The target is a DUF2470 domain-containing protein from an Actinomycetes bacterium: MSFDPEIVAGVCGYMNSNQAENNVFMVQWLGERREATSATMIGFDETGVDFSARVGDEETVVRLPWTHEISTRDEVREQLFVLLDRAMQVYEP

The starting binder is a nanobody, numbered sequentially along its chain: DVQLQASGGGSVQAGGSLRLSCVASQNVSDFRFLGWYRQVPGSQRERVALIAIDMSDSAGSVEGRFTISRDNAKNSIYLQMNNLKPEDSAVYYCRAQNRLPYWGQGTQVTVSS

In silico complex, binder last:
Amino acid sequence: MSFDPEIVAGVCGYMNSNQAENNVFMVQWLGERREATSATMIGFDETGVDFSARVGDEETVVRLPWTHEISTRDEVREQLFVLLDRAMQVYEP
Amino acid sequence: DVQLQASGGGSVQAGGSLRLSCVASQNVSDFRFLGWYRQVPGSQRERVALIAIDMSDSAGSVEGRFTISRDNAKNSIYLQMNNLKPEDSAVYYCRAQNRLPYWGQGTQVTVSS
């Protein structure tokens, strides 16, 4: 039904520790929070990923959907690249 | 003023391999995005591979046959192209971007059956 909590914690930990700039980029350009200064991946499930985005003095939850229902860690990685690709397409002048 | 110089294209028979190179005039680590695109006449450019900071992947359209890589010491990015098919024939462009995109001049890849 849902992902193993250890998988969710591992992916979120890696993304938050090593890929923080990519988190912010996705939130800014796909989550329409261009003013966000940080974004923490707080979890994901079969249909999408959630970030807590820092906007000014406040935090807001931003949900980004996957293109389809997924079930494996490899699919999570693939979908994160789909999101990054989409964000870059929006970012391109 | 960023300049990108693409090379490594050529003619190869189907099933063959090529390695494309792109040399930048400044450190490639300075760019948020590094990528390879391809274009056939009459079509828009298609992204075939991307590095976003330290994450990399290739497009589904190349079915895992292409690998993008970076060599910061040589200010270069590469595209390793394996098991080439005639439909891979195109002009291949490298791209580097923070806010403004910079493009290489292109290198022709031709795959004969």
């Amino acid at each position: 039904m849902s992902f193993d909590p250890e998988i969710v914690a591992g992916v979120c930990g890696y993304m938050n520790s090593n890929q923080a700039e990519n988190n912010v980029f996705m939130v800014q350009w796909l989550g329409e929070r261009r003013e966000a200064t940080s974004a923490t991946m707080i979890g994901f499930d079969e249909t999408g990923v959630d970030f807590s985005a820092r906007v000014g003095d406040e935090e807001t939850v931003v949900r980004l959907p996957w293109t389809h229902e997924i079930s494996t860690r490899d699919e999570v990685r693939e979908q994160l690249f789909v999101l990054l690709d989409r964000a870059m397409q929006v970012y391109e002048p | 003023d960023v300049q990108l110089q693409a090379s490594g294209g050529g003619s190869v028979q189907a099933g063959g391999s090529l390695r494309l190179s792109c040399v930048a005039s400044q450190n490639v680590s300075d760019f948020r995005f590094l990528g390879w695109y391809r274009q056939v006449p009459g079509s828009q450019r298609e992204r075939v591979a991307l590095i976003a900071i330290d994450m990399s992947d290739s497009a589904g359209s190349v079915e895992g046959r292409f690998t993008i890589s970076r060599d910061n010491a040589k200010n270069s990015i590469y595209l390793q192209m394996n098991n080439l098919k005639p439909e891979d024939s195109a002009v291949y462009y490298c791209r580097a971007q923070n806010r403004l995109p910079y493009w290489g001049q292109g290198t022709q890849v031709t795959v004969s059956s």

All structures and binding effects here come from computation, not measurement.

## Trial 1: Arg32

Problem: The starting binder, our first reference, has no reliable placement on the target, so its contacts are unknown. What is the verdict on swapping its CDR1 arginine 32 to tryptophan?

Solution: Unfavorable: weaker predicted binding. Trading a flexible cation for a large ring leaves the placement unresolved, so no contact explains the loss.

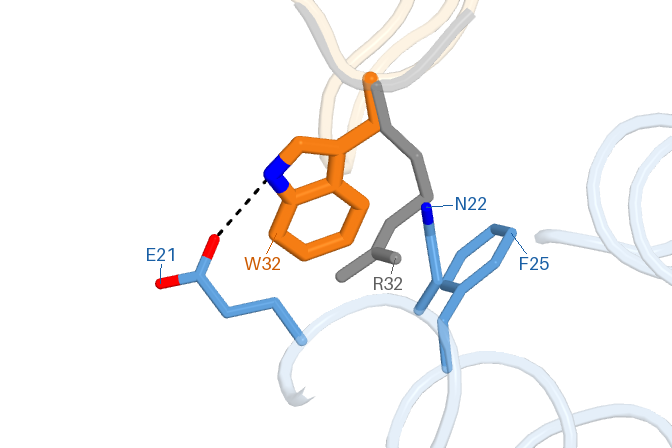
Arginine 32 to tryptophan near target Glu21, Asn22 and Phe25, with the old binder laid onto the new pose (old side chain gray, new orange, target blue). Here and below, any dashes link polar atoms that lie close in one sampled model; the text follows the consensus of the predictions, so the two can differ.

## Trial 2: Pro101

Problem: What effect should we expect from proline 101 to leucine, in the binder's CDR3?

Solution: It is expected to diminish binding. Removing proline may relax the loop, but without a credible pose that is conjecture.

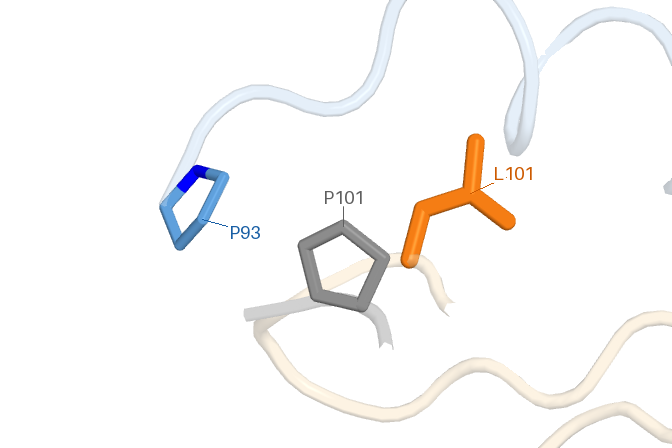
Proline 101 to leucine, beside target Pro93.

## Trial 3: Gln97

Problem: Would glutamine 97 to tyrosine, also in CDR3, tighten or loosen the grip?

Solution: Loosen it, the prediction says. An aromatic ring in place of the amide still gives no dependable pose.

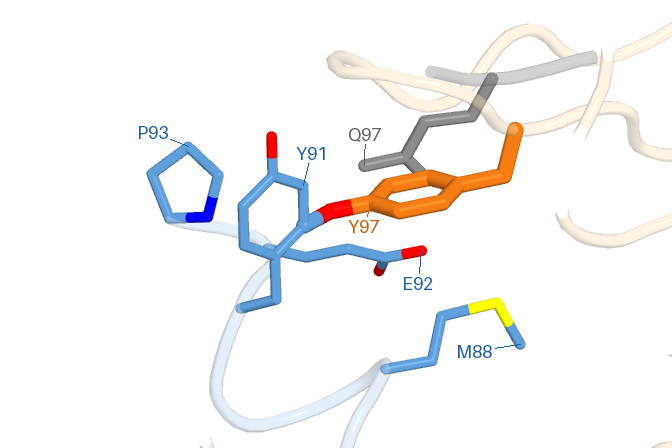
Glutamine 97 to tyrosine, with target Met88, Tyr91, Glu92 and Pro93.

## Trial 4: Asp54 and Asn98

Problem: Does the binder gain or lose affinity with aspartate 54 to threonine in CDR2 and asparagine 98 to glutamine in CDR3?

Solution: It loses predicted affinity. One swap removes a charge and the other lengthens an amide, but the pose stays uncertain and their effects cannot be separated.

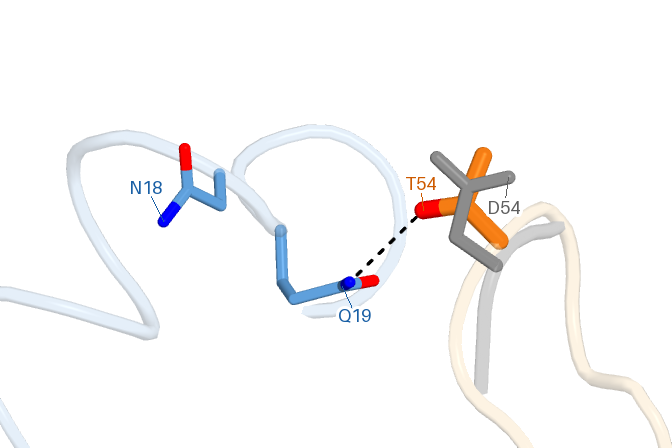
Aspartate 54 to threonine, near target Asn18 and Gln19.

## Trial 5: Arg32

Problem: What is the verdict on the binder's arginine 32 to isoleucine?

Solution: Unfavorable: weaker computed binding, again without a settled pose. Both tryptophan and isoleucine fall short, hinting that this position prefers a polar side chain.

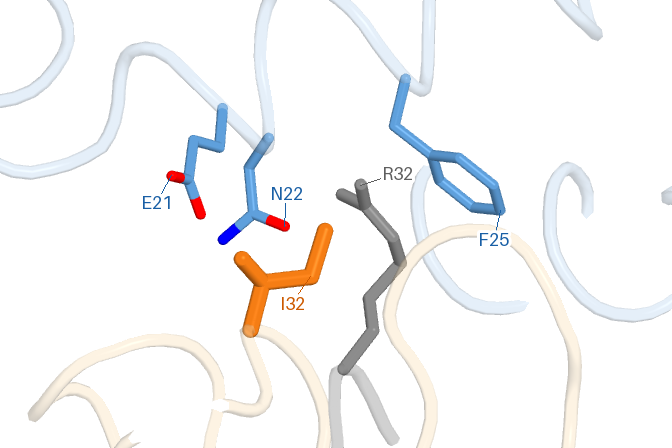
Arginine 32 to isoleucine, near target Glu21, Asn22 and Phe25.

## Trial 6: Arg32 and Leu50

Problem: What should we expect from arginine 32 to isoleucine together with leucine 50 to isoleucine, in CDR2?

Solution: Binding is expected to diminish. Moving the side-chain branch at position 50 neither rescues Ile32 nor settles the pose. The starting design remains the reference.

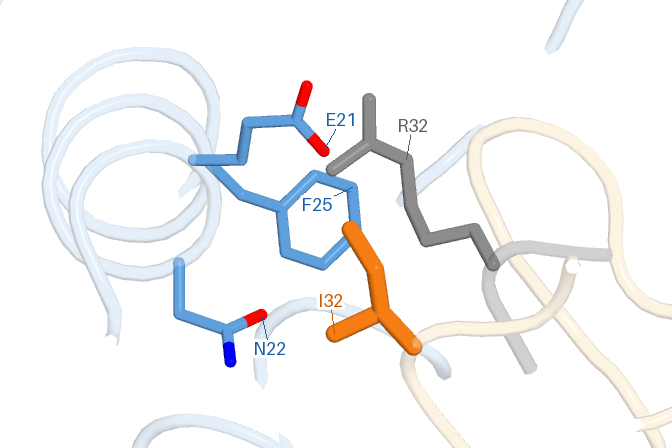
Arginine 32 to isoleucine in the double swap, with target Glu21, Asn22 and Phe25.

## Trial 7: Ile53

Problem: CDR2's Ile53 has no known partner. Would isoleucine 53 to asparagine tighten or loosen the grip?

Solution: Tighten it greatly, by prediction. The binder now adopts a well-defined pose, with its Asn53 hydrogen bonding to Asn22 on a target helix. An amide can both donate and accept hydrogen bonds, which probably suits this polar patch better than a hydrocarbon does. This design becomes the reference.

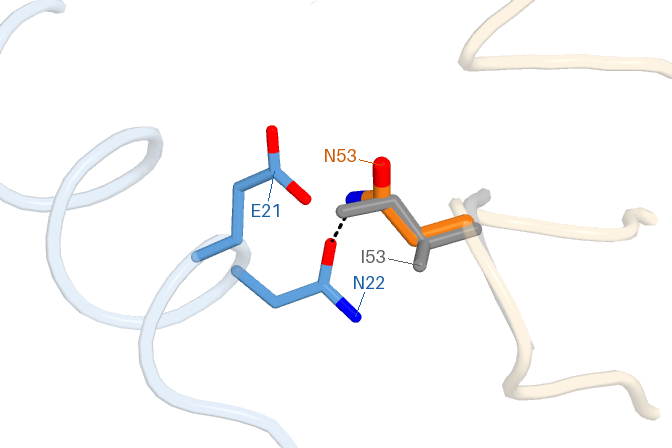
Isoleucine 53 to asparagine, beside target Glu21 and Asn22.

## Trial 8: Asn53 and Asp54

Problem: Binder Asn53 bonds to target Asn22, while its neighbor Asp54 grazes target Gln19. Is affinity gained or lost with asparagine 53 to valine and aspartate 54 to glutamine?

Solution: Much predicted affinity is lost, and the pose becomes uncertain again. Valine's side chain, like isoleucine's, cannot hydrogen bond, a plausible cause, although Gln54 may contribute.

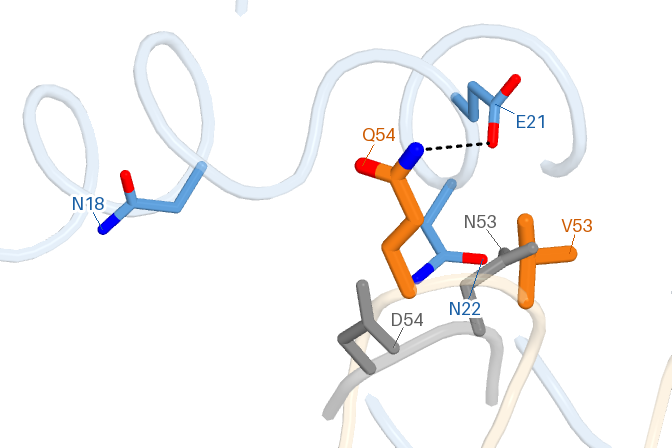
Asparagine 53 to valine and aspartate 54 to glutamine, with target Asn18, Glu21 and Asn22.

## Trial 9: Asn53 and Arg95

Problem: What is the verdict on asparagine 53 to leucine with arginine 95 to tyrosine? The asparagine bonds to target Asn22, and the CDR3 arginine rests against target Met88.

Solution: Very unfavorable: far weaker predicted binding. Another hydrophobic residue at 53 coincides with an unresolved pose, though disturbing the Met88 contact could also matter.

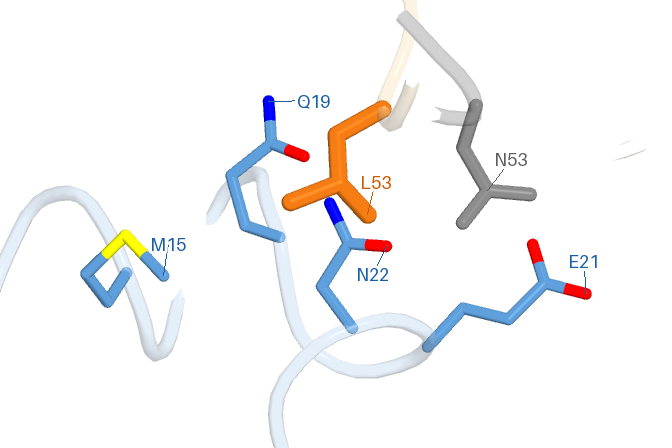
Asparagine 53 to leucine, laid onto the earlier design's pose, with target Met15, Gln19, Glu21 and Asn22.

## Trial 10: Phe33 and Ala59

Problem: CDR1's Phe33 lies against target Phe25 and Met88, and CDR2's Ala59 just reaches target Glu78. What do you expect from phenylalanine 33 to glycine with alanine 59 to proline?

Solution: Binding is expected to diminish sharply. Gly33 only brushes Met88, and Pro59 stays at the fringe of Glu78. Some packing forms elsewhere, but binder Arg95 leaves Met88 and binder Arg47 loses its salt bridge to Glu78. Removing the ring probably uncovers a hydrophobic patch, while proline may also strain CDR2.

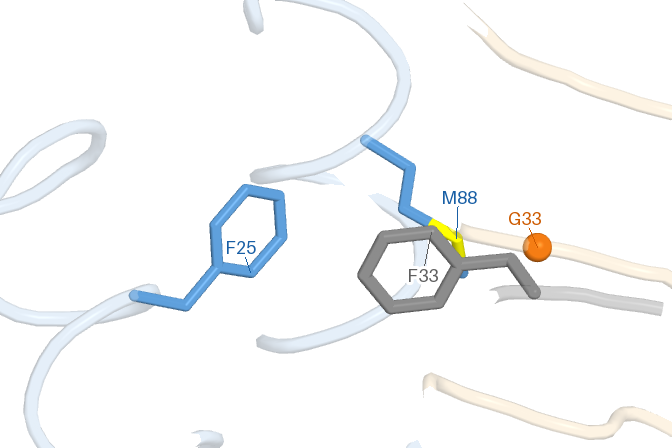
Phenylalanine 33 to glycine, facing target Phe25 and Met88.

## Trial 11: Arg32

Problem: Binder Arg32 leans on target Phe25. Would arginine 32 to glutamine tighten or loosen the grip?

Solution: Tighten it greatly in the model, so Gln32 joins Asn53 in the reference. Glutamine merely skims target Glu21, and a close approach between like charges, binder Asp57 and target Glu78, disappears. These contacts explain the large gain only partly. A smaller, neutral but still polar residue may let the binder seat better.

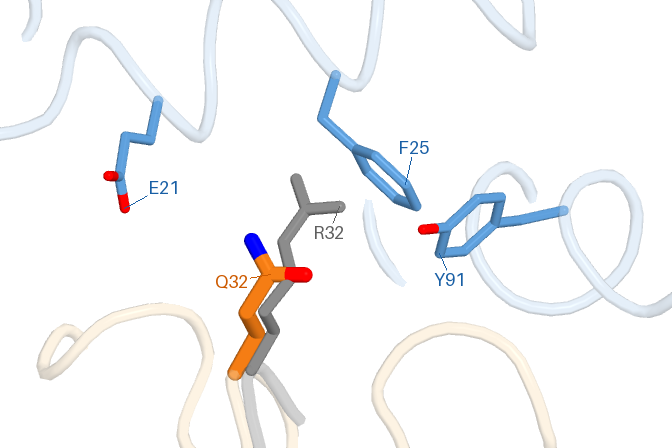
Arginine 32 to glutamine, with target Glu21, Phe25 and Tyr91.

## Trial 12: Gln97 and Asn98

Problem: Binder Gln97 touches target Met88 and hydrogen bonds to its backbone, while binder Asn98 grazes target Tyr91. Does glutamine 97 to methionine with asparagine 98 to glycine gain or lose affinity?

Solution: It gains predicted affinity, and both swaps enter the reference. Met97 nestles among target Phe25, Met88 and Tyr91, while Gly98 still grazes Tyr91. A flexible nonpolar chain plausibly suits this cluster, though glycine may help the loop adjust. Target Asn22 also changes partners, leaving binder Asn53 and the Ala52 backbone to bond with Gln32 and touch Phe33.

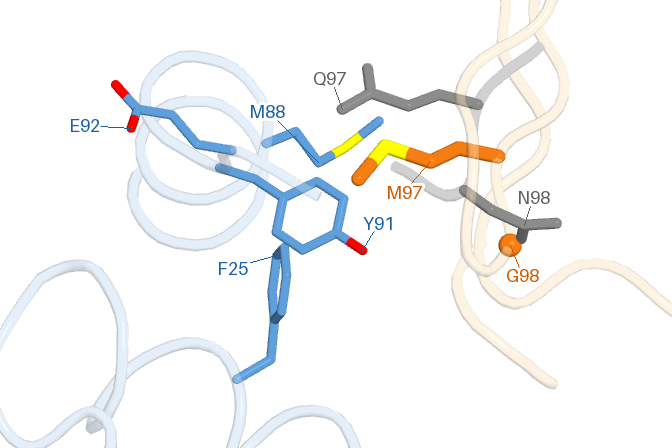
Glutamine 97 to methionine and asparagine 98 to glycine, with target Phe25, Met88, Tyr91 and Glu92.

## Trial 13: Phe33

Problem: Binder Phe33 now contacts target Asn22, Phe25, Leu84 and Met88. What is the verdict on phenylalanine 33 to tyrosine?

Solution: Unfavorable: weaker modelled binding. Tyr33 adds a hydrogen bond to Asn22 but loses Leu84. The binder's Ala52 backbone also releases target Gln19, and its Met55 leaves target Tyr14. Accommodating the hydroxyl seems to cost more than the new bond returns.

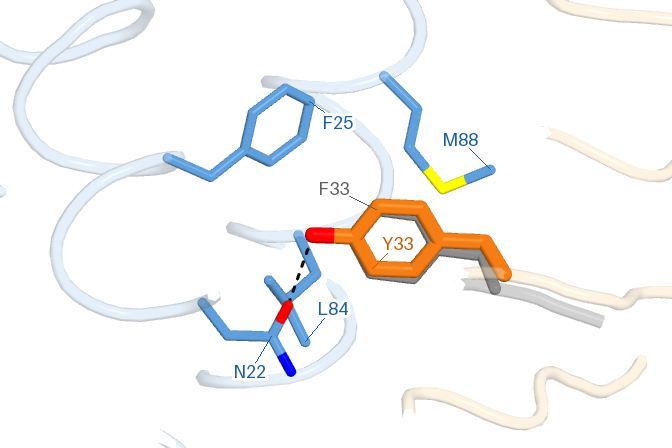
Phenylalanine 33 to tyrosine, among target Asn22, Phe25, Leu84 and Met88.

## Trial 14: Phe33 and Asn53

Problem: In the reference, binder Phe33 covers that same patch and Asn53 now hydrogen bonds to target Gln19. What should phenylalanine 33 to tyrosine with asparagine 53 to glutamine do?

Solution: The pair is expected to diminish binding severely. Tyr33 keeps only target Leu84 and Met88. Gln53 touches Gln19 without bonding, and binder Asp54 loses its bond there too. New salt bridges elsewhere do not compensate. The longer amide may fit poorly, compounding tyrosine's cost.

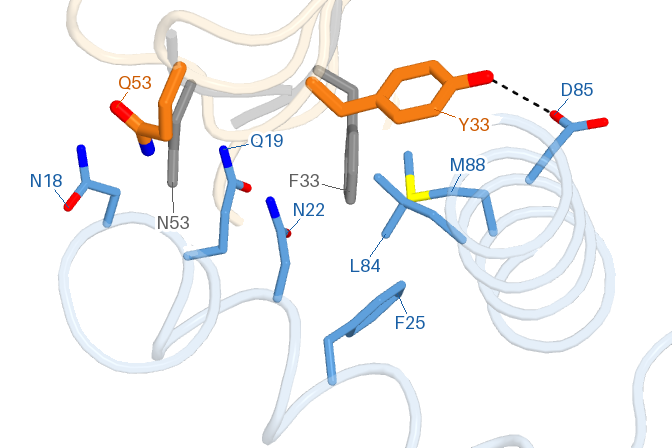
Phenylalanine 33 to tyrosine and asparagine 53 to glutamine, with target residues including Gln19, Phe25, Leu84 and Met88.

## Trial 15: Ala59

Problem: Binder Ala59 now makes no lasting contact. Would alanine 59 to tyrosine tighten or loosen the grip?

Solution: Loosen it greatly, as computed. Tyr59 reaches target Glu78, but binder Gln32 loses its bond to target Asn22, and binder Phe33 slips off Asn22 and Leu84. Bulk at this edge may tilt CDR1 away from its partners.

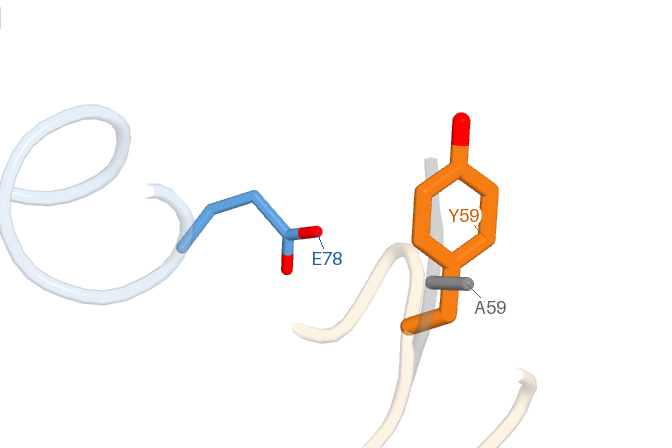
Alanine 59 to tyrosine, beside target Glu78.

## Trial 16: Asn53 and Ser58

Problem: Binder Asn53 bonds to target Gln19, whereas CDR2's Ser58 has no regular partner. Is affinity gained or lost with asparagine 53 to aspartate and serine 58 to histidine?

Solution: Predicted affinity falls steeply. Asp53 only skims target Tyr14, Asn18 and Gln19, and His58 finds no steady partner. Binder Asp54 loses its bond to Gln19, and binder Arg47 its salt bridge to target Asp85. Aspartate lacks the amide's donor and puts a second negative charge beside Asp54, which may unsettle the loop, though histidine could share the blame.

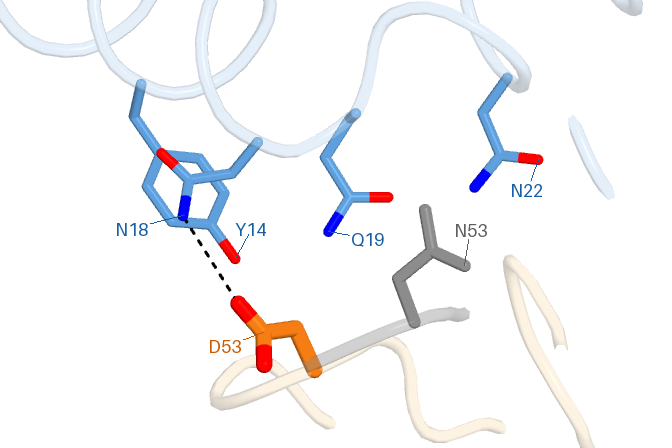
Asparagine 53 to aspartate, with target Tyr14, Asn18, Gln19 and Asn22.

## Trial 17: Asn53 and Ser58

Problem: From those same contacts, what do you expect of asparagine 53 to glycine with serine 58 to alanine?

Solution: Binding is expected to diminish. Gly53 hardly reaches target Gln19, binder Asp54 again loses its bond there, and Ala58 stays unengaged. The missing amide probably outweighs a new salt bridge from binder Asp57 to target Arg77, although neither swap is tested alone.

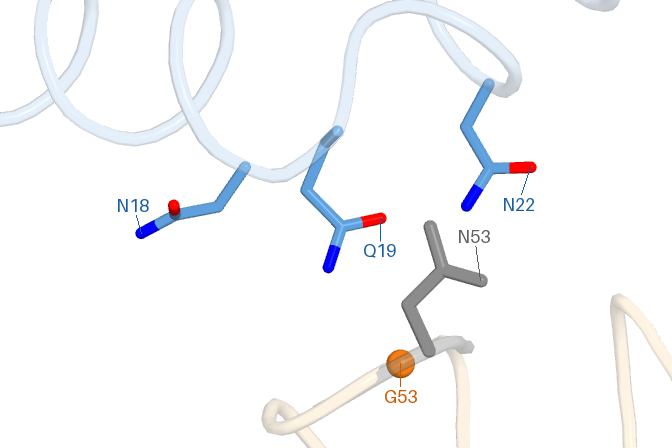
Asparagine 53 to glycine, near target Asn18, Gln19 and Asn22.

## Trial 18: Gln32 and Met97

Problem: Binder Gln32 touches target Glu21 and bonds to Asn22, while binder Met97 sits among target Phe25, Met88 and Tyr91. Would glutamine 32 to arginine with methionine 97 to glutamine tighten or loosen the grip?

Solution: Loosen it greatly, by prediction. Arg32 bonds to the Glu21 backbone and lies against Phe25, but Gln97 only brushes Met88 and Tyr91, and binder Phe33 loses target Asn22 and Leu84. Poorer hydrophobic packing is a likely cause. Gly98 is still present, so it cannot sustain the earlier gains by itself.

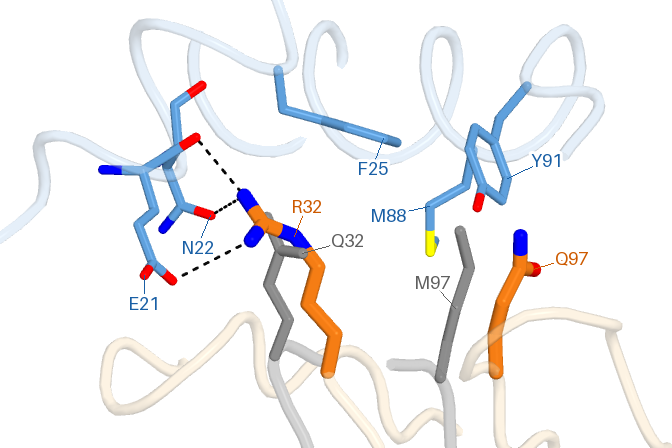
Glutamine 32 to arginine and methionine 97 to glutamine, with target Glu21, Asn22, Phe25, Met88 and Tyr91.

## Trial 19: Asp57 and Leu100

Problem: CDR2's Asp57 rests on target Phe81, and CDR3's Leu100 on Pro93 in a target loop. Does aspartate 57 to glutamate with leucine 100 to isoleucine gain or lose affinity?

Solution: It loses a great deal of predicted affinity. Ile100 keeps Pro93. Glu57 keeps Phe81 and forms a salt bridge with target Arg77, but also approaches the negative target Glu78, while binder Asp54 loses its bond to target Gln19. Repulsion and a displaced CDR2 may be responsible, though isoleucine's share is unknown.

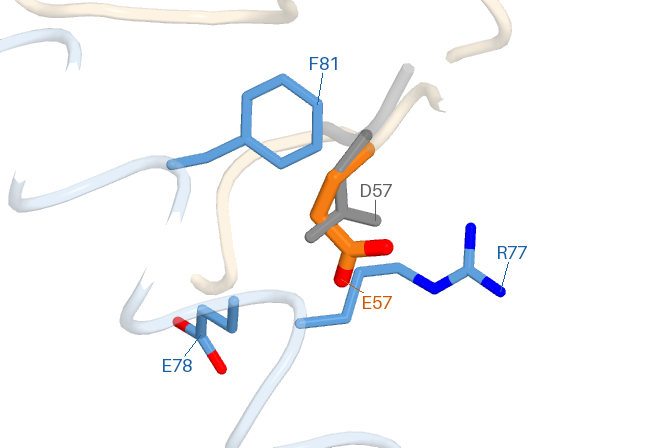
Aspartate 57 to glutamate, with target Arg77, Glu78 and Phe81.

## What does this target want from a binder?

The best design is the reference from trial 12, predicted to bind far better than the start. It carries arginine 32 to glutamine, isoleucine 53 to asparagine, glutamine 97 to methionine and asparagine 98 to glycine.

Its sequence is: DVQLQASGGGSVQAGGSLRLSCVASQNVSDFQFLGWYRQVPGSQRERVALIANDMSDSAGSVEGRFTISRDNAKNSIYLQMNNLKPEDSAVYYCRAMGRLPYWGQGTQVTVSS

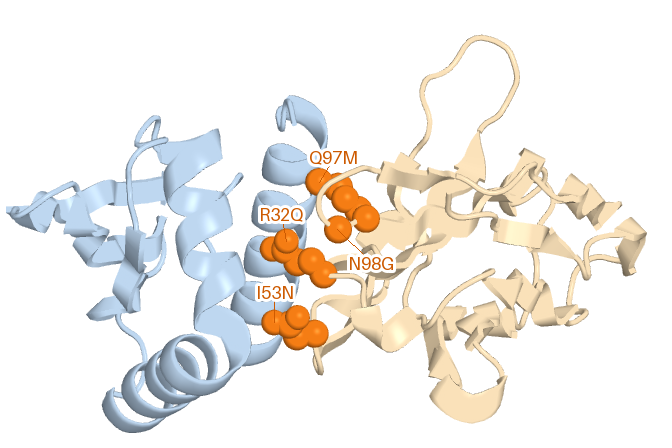
The whole final complex, with the target pale blue, the binder pale orange and the side chains that differ from the start as orange spheres.

Against the target's polar patch, the predictions favor neutral amides of suitable length. Binder Gln32 bonds to target Asn22, while binder Asn53, Asp54 and the Ala52 backbone converge on target Gln19.

Against the hydrophobic surface of target Phe25, Leu84, Met88 and Tyr91, they favor phenylalanine at binder position 33 and methionine at 97, the latter tested only alongside Gly98. Binder Leu50, Met55, Arg95 and Leu100 extend the packing, and framework Tyr37 and Arg47 hold target Asp85, though no trial isolates their contributions.

The predictions disfavor arginine or hydrophobic residues at binder position 32, a hydroxyl on the ring at 33, and a bulky ring at 59. Paired swaps also caution against removing the ring at 33, replacing Asn53, or lengthening the acid at 57 toward target Glu78. Above all, they favor keeping the polar network and the hydrophobic packing intact over adding a hydrogen bond or salt bridge at their expense.